# Editing a minibinder against chorismate mutase

A protein surface that mixes greasy and charged side chains poses an awkward chemical problem. A binder can gain by covering the hydrophobic parts, but it pays for any polar group that it strips of water and leaves without a partner. The site considered here, on a Streptomyces chorismate mutase, was such a surface: mostly helical, with leucine, isoleucine and methionine set among charged and polar neighbours.

Nothing was measured at the bench; all structures and effects on binding were computed.

The target sequence: MTRQTLSHTVLTPPADAESVIAGLRGSIDVLDAQILELLERRRGLSASVQRARISSGGRRTELGRENVVIKRYADRLGRPGGTMAMALLEFCRGATAPGVLGAPGSGP

The starting design, a 91-residue minibinder: SNKGYSGEYVEVILDGDIVTFKMILVVDGRVKFETDGEYPAEDIEELESTIDYYLNIYIELIESPKGKKLLKKMLKSFRKQIKKAKKEYYQ

Structure prediction before any mutation:
């Protein structure tokens, strides 16, 4: 007796298909762990760049760089890539900007 | 609640040989971006193209209708302000 089975009118997938699916999901889990490590490493590097700029007295002008990153992701991965790049940049910038809360919008 | 705050801010200022800018977008309490910088005034057209491209990319990709509306407002305001700064610089 292998285990409880609720089959009555529904076909049970072949055991080799279930094993293949489980194996593929395991591989995806490994990839996701690697992706998460790369994201955190990228955030750390972004923070280090910002500290180096501040320490050297440099100006904060990142828009050209951000445009390059968004375009790179979108060119390779399409619109979902561009959206991911926007979220990635938000993640890597990190810090909340408290002075924005409660600020009025622009006038007419 | 302030958790739902949404708003935008953009300024472009020509001060001598320096153009400064500041841009902030908040949607539903989350800062989507906050950035500022300085360009030499001689590079004002590079600044213009960079910010225009940046805002248009965000408009194209943002999934929030509220965020898209705010970005379009930012772009309109930016274009007005940069045009004024350019006019002053080239006099």

A script chose the edits. Each variant was made from the best design so far, the incumbent, and compared with it.

## Y to L at position 54

In the starting design, Y54 on the binder's first helix lay against target L63, E66 and N67 and hydrogen-bonded to E66. Leucine here produced looser predicted binding than the incumbent, and the edit was dropped.

The variant could not be placed reliably on the target, so its contacts were unknown. Leucine has neither tyrosine's broad ring nor its hydroxyl, and either loss could have mattered.

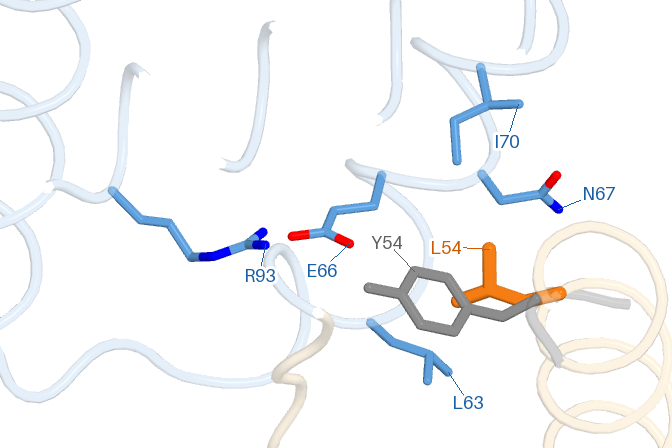
Y to L at position 54, with the old side chain in gray, the new one in orange, and target L63, E66, N67, I70 and R93 in blue. In every panel, a dashed line is a polar contact in that particular model; the discussion ignores those that don't recur across predictions.

## L to Y at position 61

Farther along that helix, binder L61 touched target R79, G82 and M86. Computationally, the binder carrying tyrosine bound more favorably, and it became the incumbent.

Y61 rested against target I70, A74, R79 and G82 and made a backbone hydrogen bond to T83. Binder I57, I62 and E63 gained contacts with target N67, M86 and T83, respectively, while binder T50 lost its backbone hydrogen bond to target N67. Glycine leaves a hollow on a helix surface, and the larger ring probably filled the space around target G82 more completely.

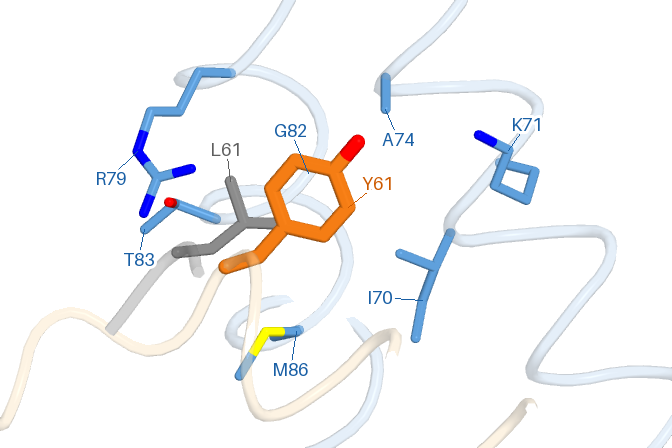
L to Y at position 61, among target I70, A74, R79, G82, T83 and M86.

## S to Q at position 1

The binder's first residue, a loop serine, had no lasting contact with the target. The glutamine variant came out about level in predicted affinity and was not kept.

Q1 found no partner either. A contact between binder V31 and target T96 disappeared at no apparent cost.

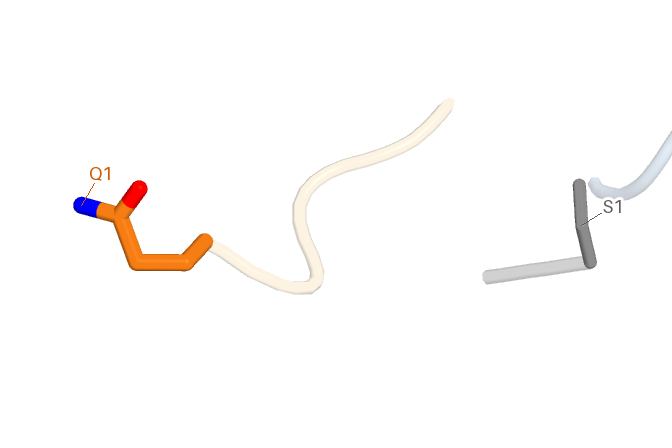
S to Q at position 1, with the old binder laid onto the new pose and no target residue near enough to draw.

## Y to S at position 61

Serine replaced binder Y61, which spanned target I70, A74, R79 and G82 and bonded to T83. This binder was a far weaker predicted hit than the incumbent, so tyrosine stayed.

No dependable bound arrangement emerged. Serine retains a hydroxyl but little bulk, which suggested that a hydroxyl without the ring's reach and surface was not enough.

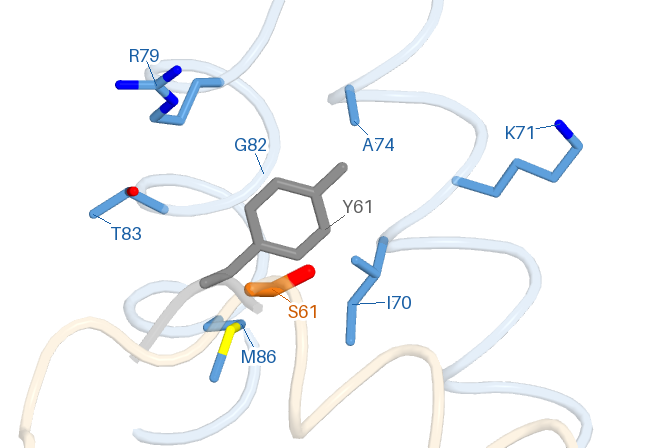
Y to S at position 61, with target I70, A74, R79, G82 and T83.

## K to Y at position 3

Binder K3 sat in a loop, with no persistent hold on the target. Tyrosine there produced roughly equivalent predicted binding, leaving the incumbent in place.

Y3 also stayed off the interface, where an aromatic ring presumably had little to offer. A salt bridge appeared between binder E60 and target R79 without changing the outcome.

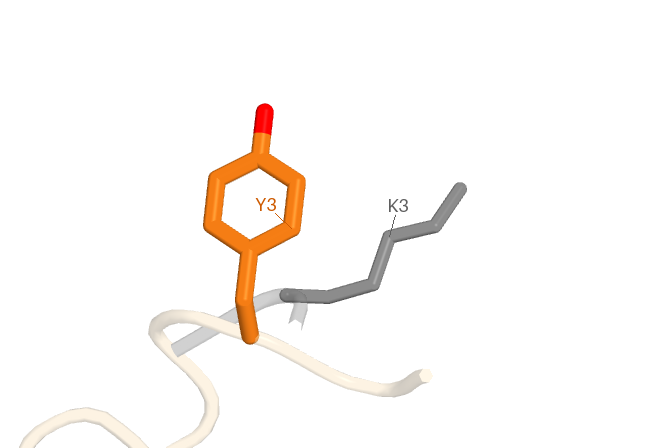
K to Y at position 3, with no target residue close enough to show.

## Y to Q at position 61

This edit put glutamine in place of the binder ring lying across target I70, A74, R79 and G82. In the computation, the variant bound far less favorably than the incumbent and was set aside.

Its position on the target was too uncertain to assign contacts. Glutamine reaches farther than serine, but its flexible, polar side chain was probably a poor substitute for a flat ring against isoleucine and alanine.

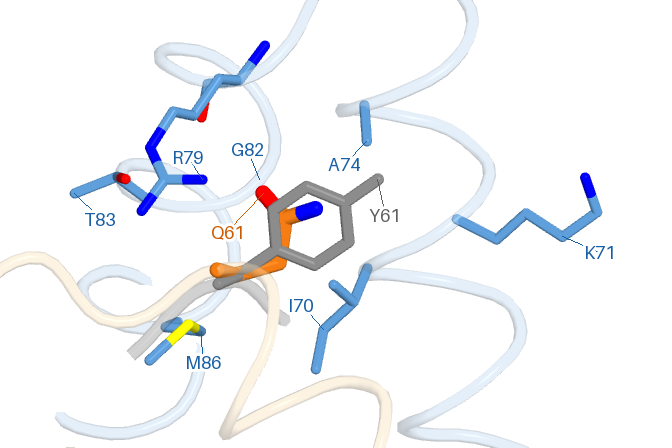
Y to Q at position 61, beside target I70, A74, R79, G82 and T83.

## K to E at position 32

On the binder's third strand, K32 formed a salt bridge with target E90 and a backbone hydrogen bond to target R93. The glutamate variant suffered a large loss of predicted affinity, and lysine was retained.

There was no trustworthy complex to inspect. The likely explanation was electrostatic: reversing the charge would replace an attraction to target E90 with a repulsion.

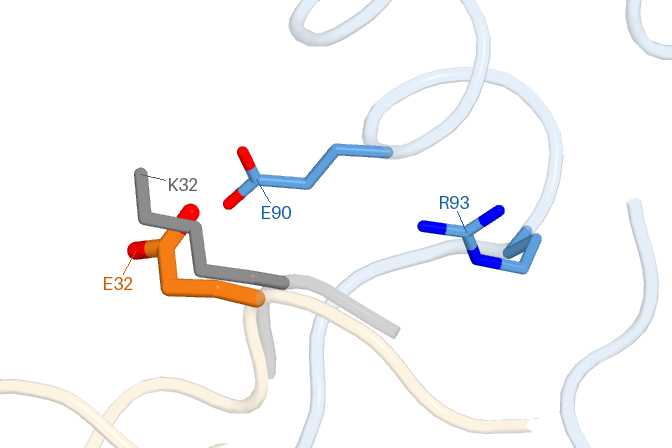
K to E at position 32, with the variant laid onto the earlier design's pose beside target E90 and R93.

## T to F at position 35

Binder T35, on the same strand, leaned on target L63. The binder with phenylalanine was a comparable predicted hit and did not displace the incumbent.

F35 reached target E66 and R93 as well as L63, and the binder shifted. Binder F21 picked up target T61, while binder Y58 lost target I70. The gains and losses may have cancelled.

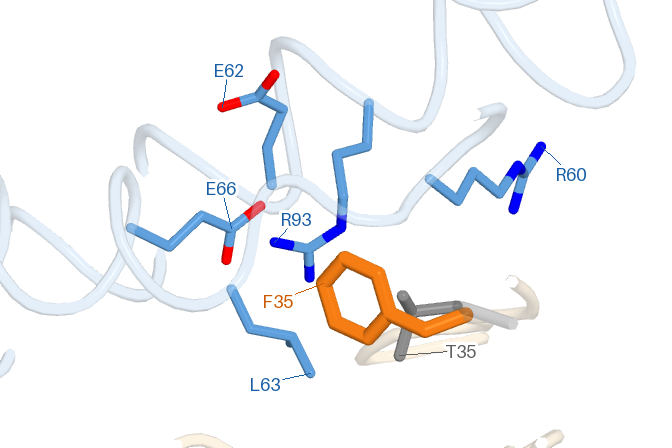
T to F at position 35, near target R60, E62, L63, E66 and R93.

## Y to E at position 53

Y53, on the binder's first helix, lay against target N67. Glutamate here produced tighter predicted binding, and this variant, which also carried Y61, became the incumbent.

E53 stayed against target N67, hydrogen-bonded to it and formed a salt bridge with target K71. The binder shifted, bringing back the backbone hydrogen bond from its T50 to target N67 and pairing its E60 with target R79, while its V31 lost target T96. An acid plausibly suited the target's neighbouring amide and positive charge better than a ring did.

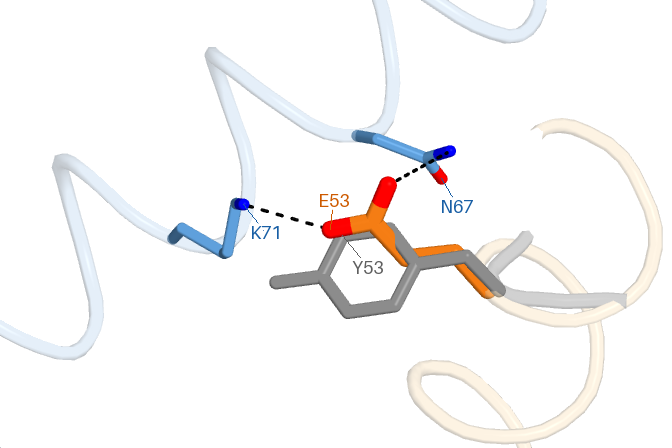
Y to E at position 53, with target N67 and K71.

## F to I at position 21

F21, on the binder's second strand, now touched target T61 and L63. The isoleucine variant was computed to bind comparably to the incumbent and was not carried forward.

I21 made no sustained target contact, suggesting that the ring's packing had contributed little.

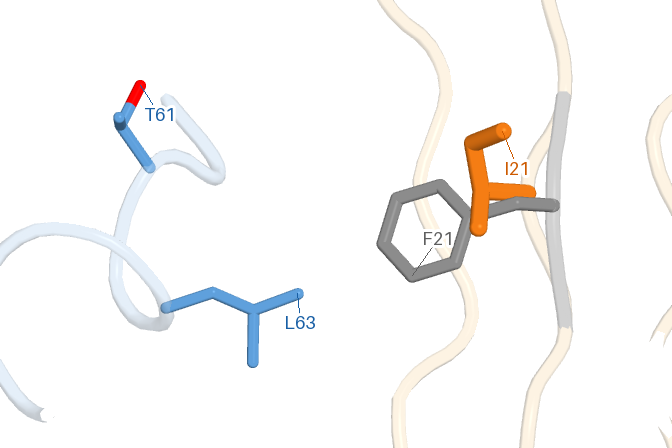
F to I at position 21, near target T61 and L63.

## Y to N at position 61

Binder Y61 still covered target I70, A74, R79 and G82 and bonded to T83. The asparagine variant lost predicted affinity, so the incumbent stood.

N61 touched target G82 and M86 and kept the backbone hydrogen bond to T83, but no longer reached I70, A74 or R79. The bridge from binder E60 to target R79 also went. The hydrogen bond apparently could not make up for the missing ring.

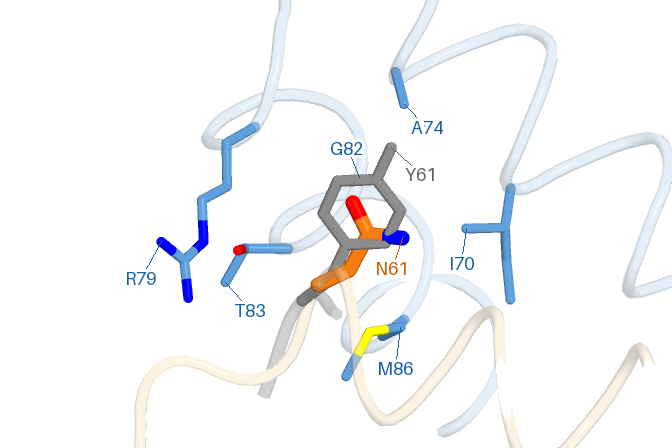
Y to N at position 61, among target I70, A74, R79, G82, T83 and M86.

## Y to M at position 54

In this incumbent, binder Y54 nestled against target L63, E66 and N67 and hydrogen-bonded to E66 and R93. The binder with methionine was predicted to be a far weaker hit and was discarded.

M54 touched only target N67. Together with the leucine variant, this suggested that hydrophobicity alone was insufficient here, although neither edit separated the role of the ring from that of its hydroxyl.

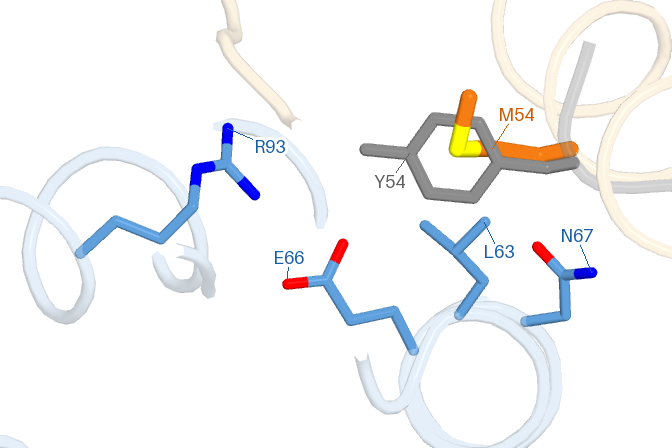
Y to M at position 54, with target L63, E66, N67 and R93.

## E to N at position 53

Binder E53 held target N67 through packing and a hydrogen bond, and target K71 through a salt bridge. Asparagine produced looser modelled binding than the incumbent, so glutamate remained.

N53 only grazed target N67, the salt bridge was gone, and binder T50 lost its backbone hydrogen bond to target N67. With both tyrosine and asparagine trailing glutamate, a negative charge able to reach target K71 seemed the useful feature.

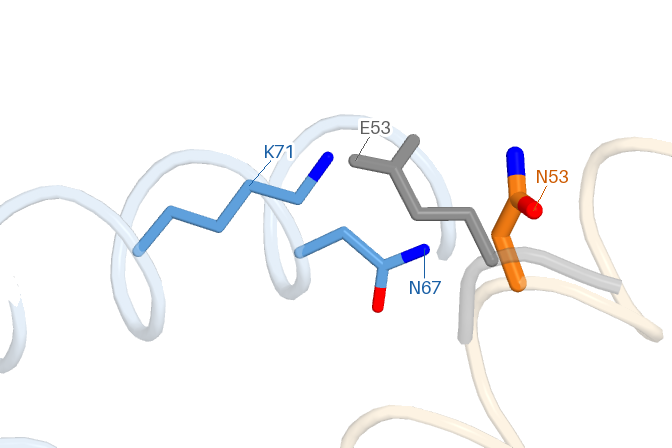
E to N at position 53, beside target N67 and K71.

## K to R at position 22

K22, on the binder's second strand, had no regular target partner. Computationally, the arginine variant bound about as well as the incumbent and was not adopted.

R22 likewise formed no stable contact, so exchanging one positive side chain for another probably changed little.

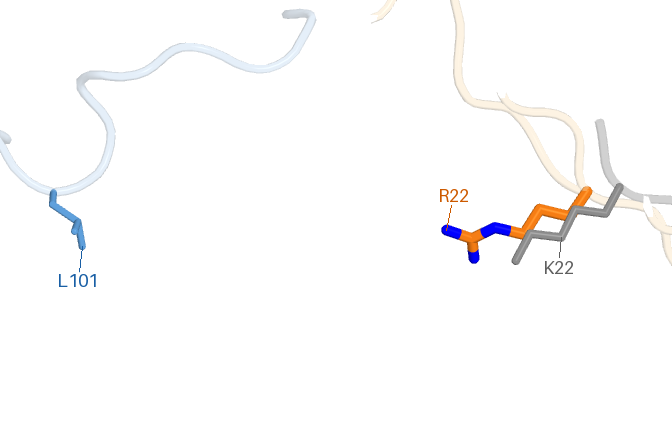
K to R at position 22, with target L101.

## E to Q at position 38

E38, on the binder's third strand, lay against target R59, and their backbones shared a hydrogen bond. The glutamine variant showed near parity in predicted affinity, and the incumbent stayed.

Q38 merely brushed target R59 and R60. The contacts did not explain why losing the hydrogen bond cost so little.

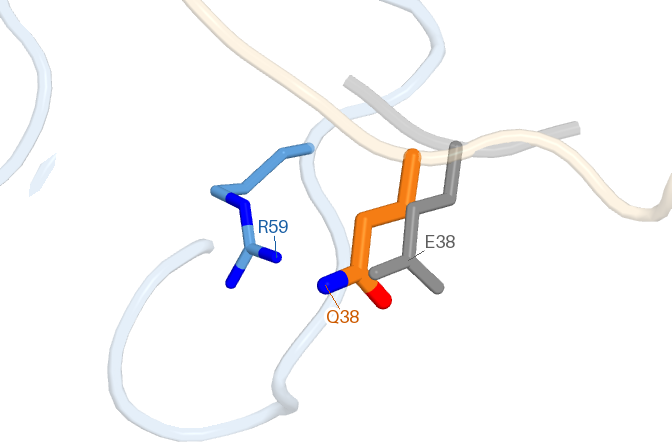
E to Q at position 38, next to target R59.

## Y to S at position 39

Next along the strand, binder Y39 rested on target R60 and T61. The binder with serine was a comparable predicted hit and was not kept.

S39 hydrogen-bonded to target R60, and binder L47 gained a contact with the same arginine. These may have compensated for the ring.

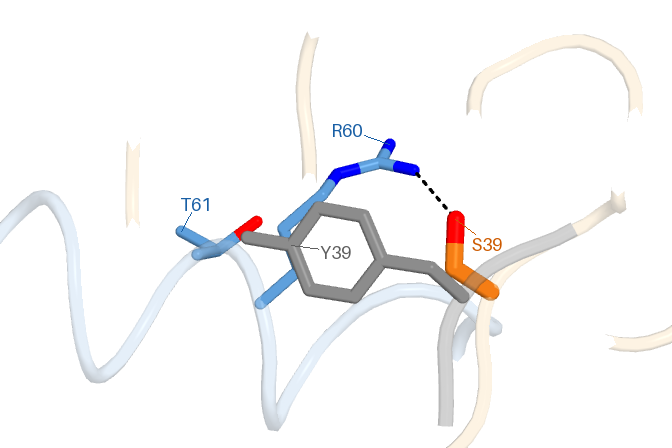
Y to S at position 39, with target R60 and T61.

## I to L at position 57

I57, on the binder's first helix between Y54 and Y61, contacted target N67, I70 and K71. The leucine variant gained predicted affinity and became the incumbent, retaining E53 and Y61.

L57 touched the same target residues, so the contacts alone did not account for the gain. Leucine generally suits helices better than the beta-branched isoleucine, and its shape may also have fitted more closely.

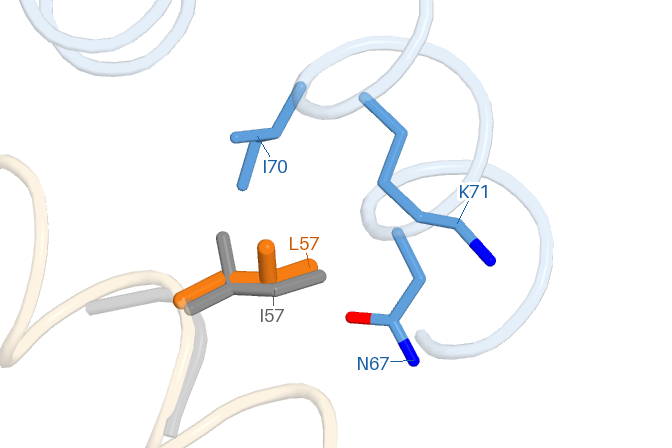
I to L at position 57, with target N67, I70 and K71.

## G to P at position 37

G37, on the binder's third strand, made only glancing contact with target R59. Proline produced about equivalent predicted binding, and the incumbent was unchanged.

P37 had no consistent target contact, and binder D43 lost its salt bridge with target R60. Proline often disrupts strands, but no clear penalty appeared here.

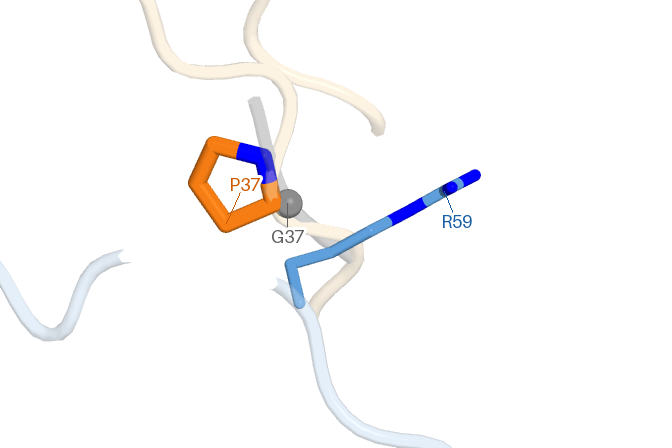
G to P at position 37, with the old binder laid onto the new pose near target R59.

## F to L at position 21

Binder F21 lay against target L63 in the incumbent. The leucine variant was computed to bind comparably, and phenylalanine stayed.

L21 only skimmed target L63. Binder D43 and E46 lost their salt bridges with target R60, and binder Y54 lost its hydrogen bond to target R93, hinting that these interactions were dispensable.

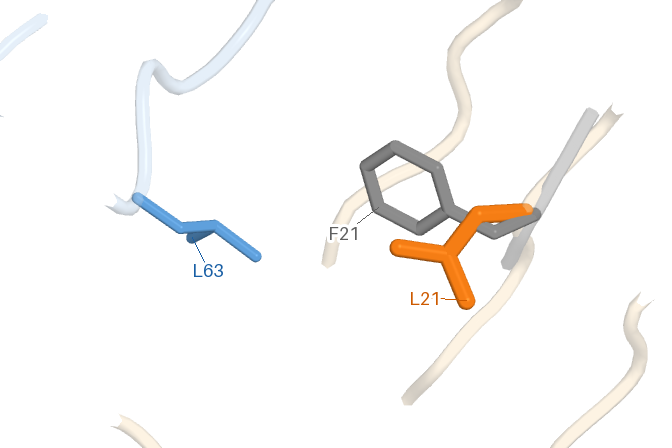
F to L at position 21, with the old binder laid onto the new pose near target L63.

## The final design

The best design overall carried three edits, all on the first helix: L to Y at position 61, Y to E at position 53 and I to L at position 57. Its predicted binding was far better than the starting design's, and its interface was modelled with confidence.

The final sequence: SNKGYSGEYVEVILDGDIVTFKMILVVDGRVKFETDGEYPAEDIEELESTIDEYLNLYIEYIESPKGKKLLKKMLKSFRKQIKKAKKEYYQ

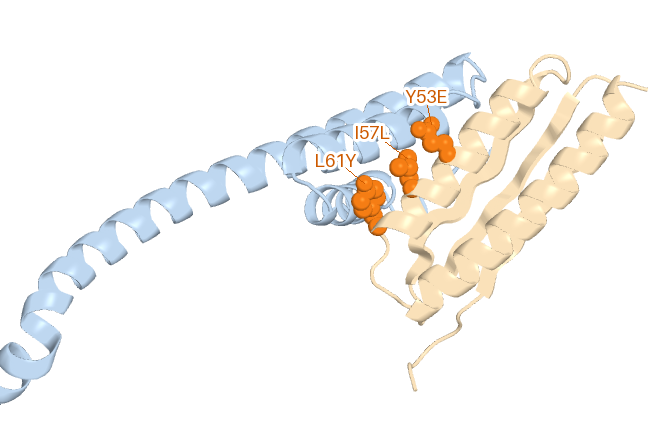
The whole final complex, with the target in pale blue, the binder in pale orange and the side chains that differ from the start as orange spheres.

## What this target wants from a binder

The predictions favored a binder helix that laid large side chains along the target's helices. Tyrosine was preferred at binder position 54, packing against target L63 and hydrogen-bonding to E66, and at binder position 61, covering target I70, A74, R79 and G82. Between them, leucine at position 57 did better than isoleucine.

Around that core, the predictions favored complementary charges: glutamate at binder position 53 facing target K71, and lysine at binder position 32 facing target E90. The edits tried at binder positions 1, 3, 21, 22, 35 and 37 to 39 made little difference, even when contacts changed.

The choices they disfavored in the binder were leucine or methionine at position 54, smaller polar side chains at 61, giving up the acid at 53, and placing a negative charge at 32.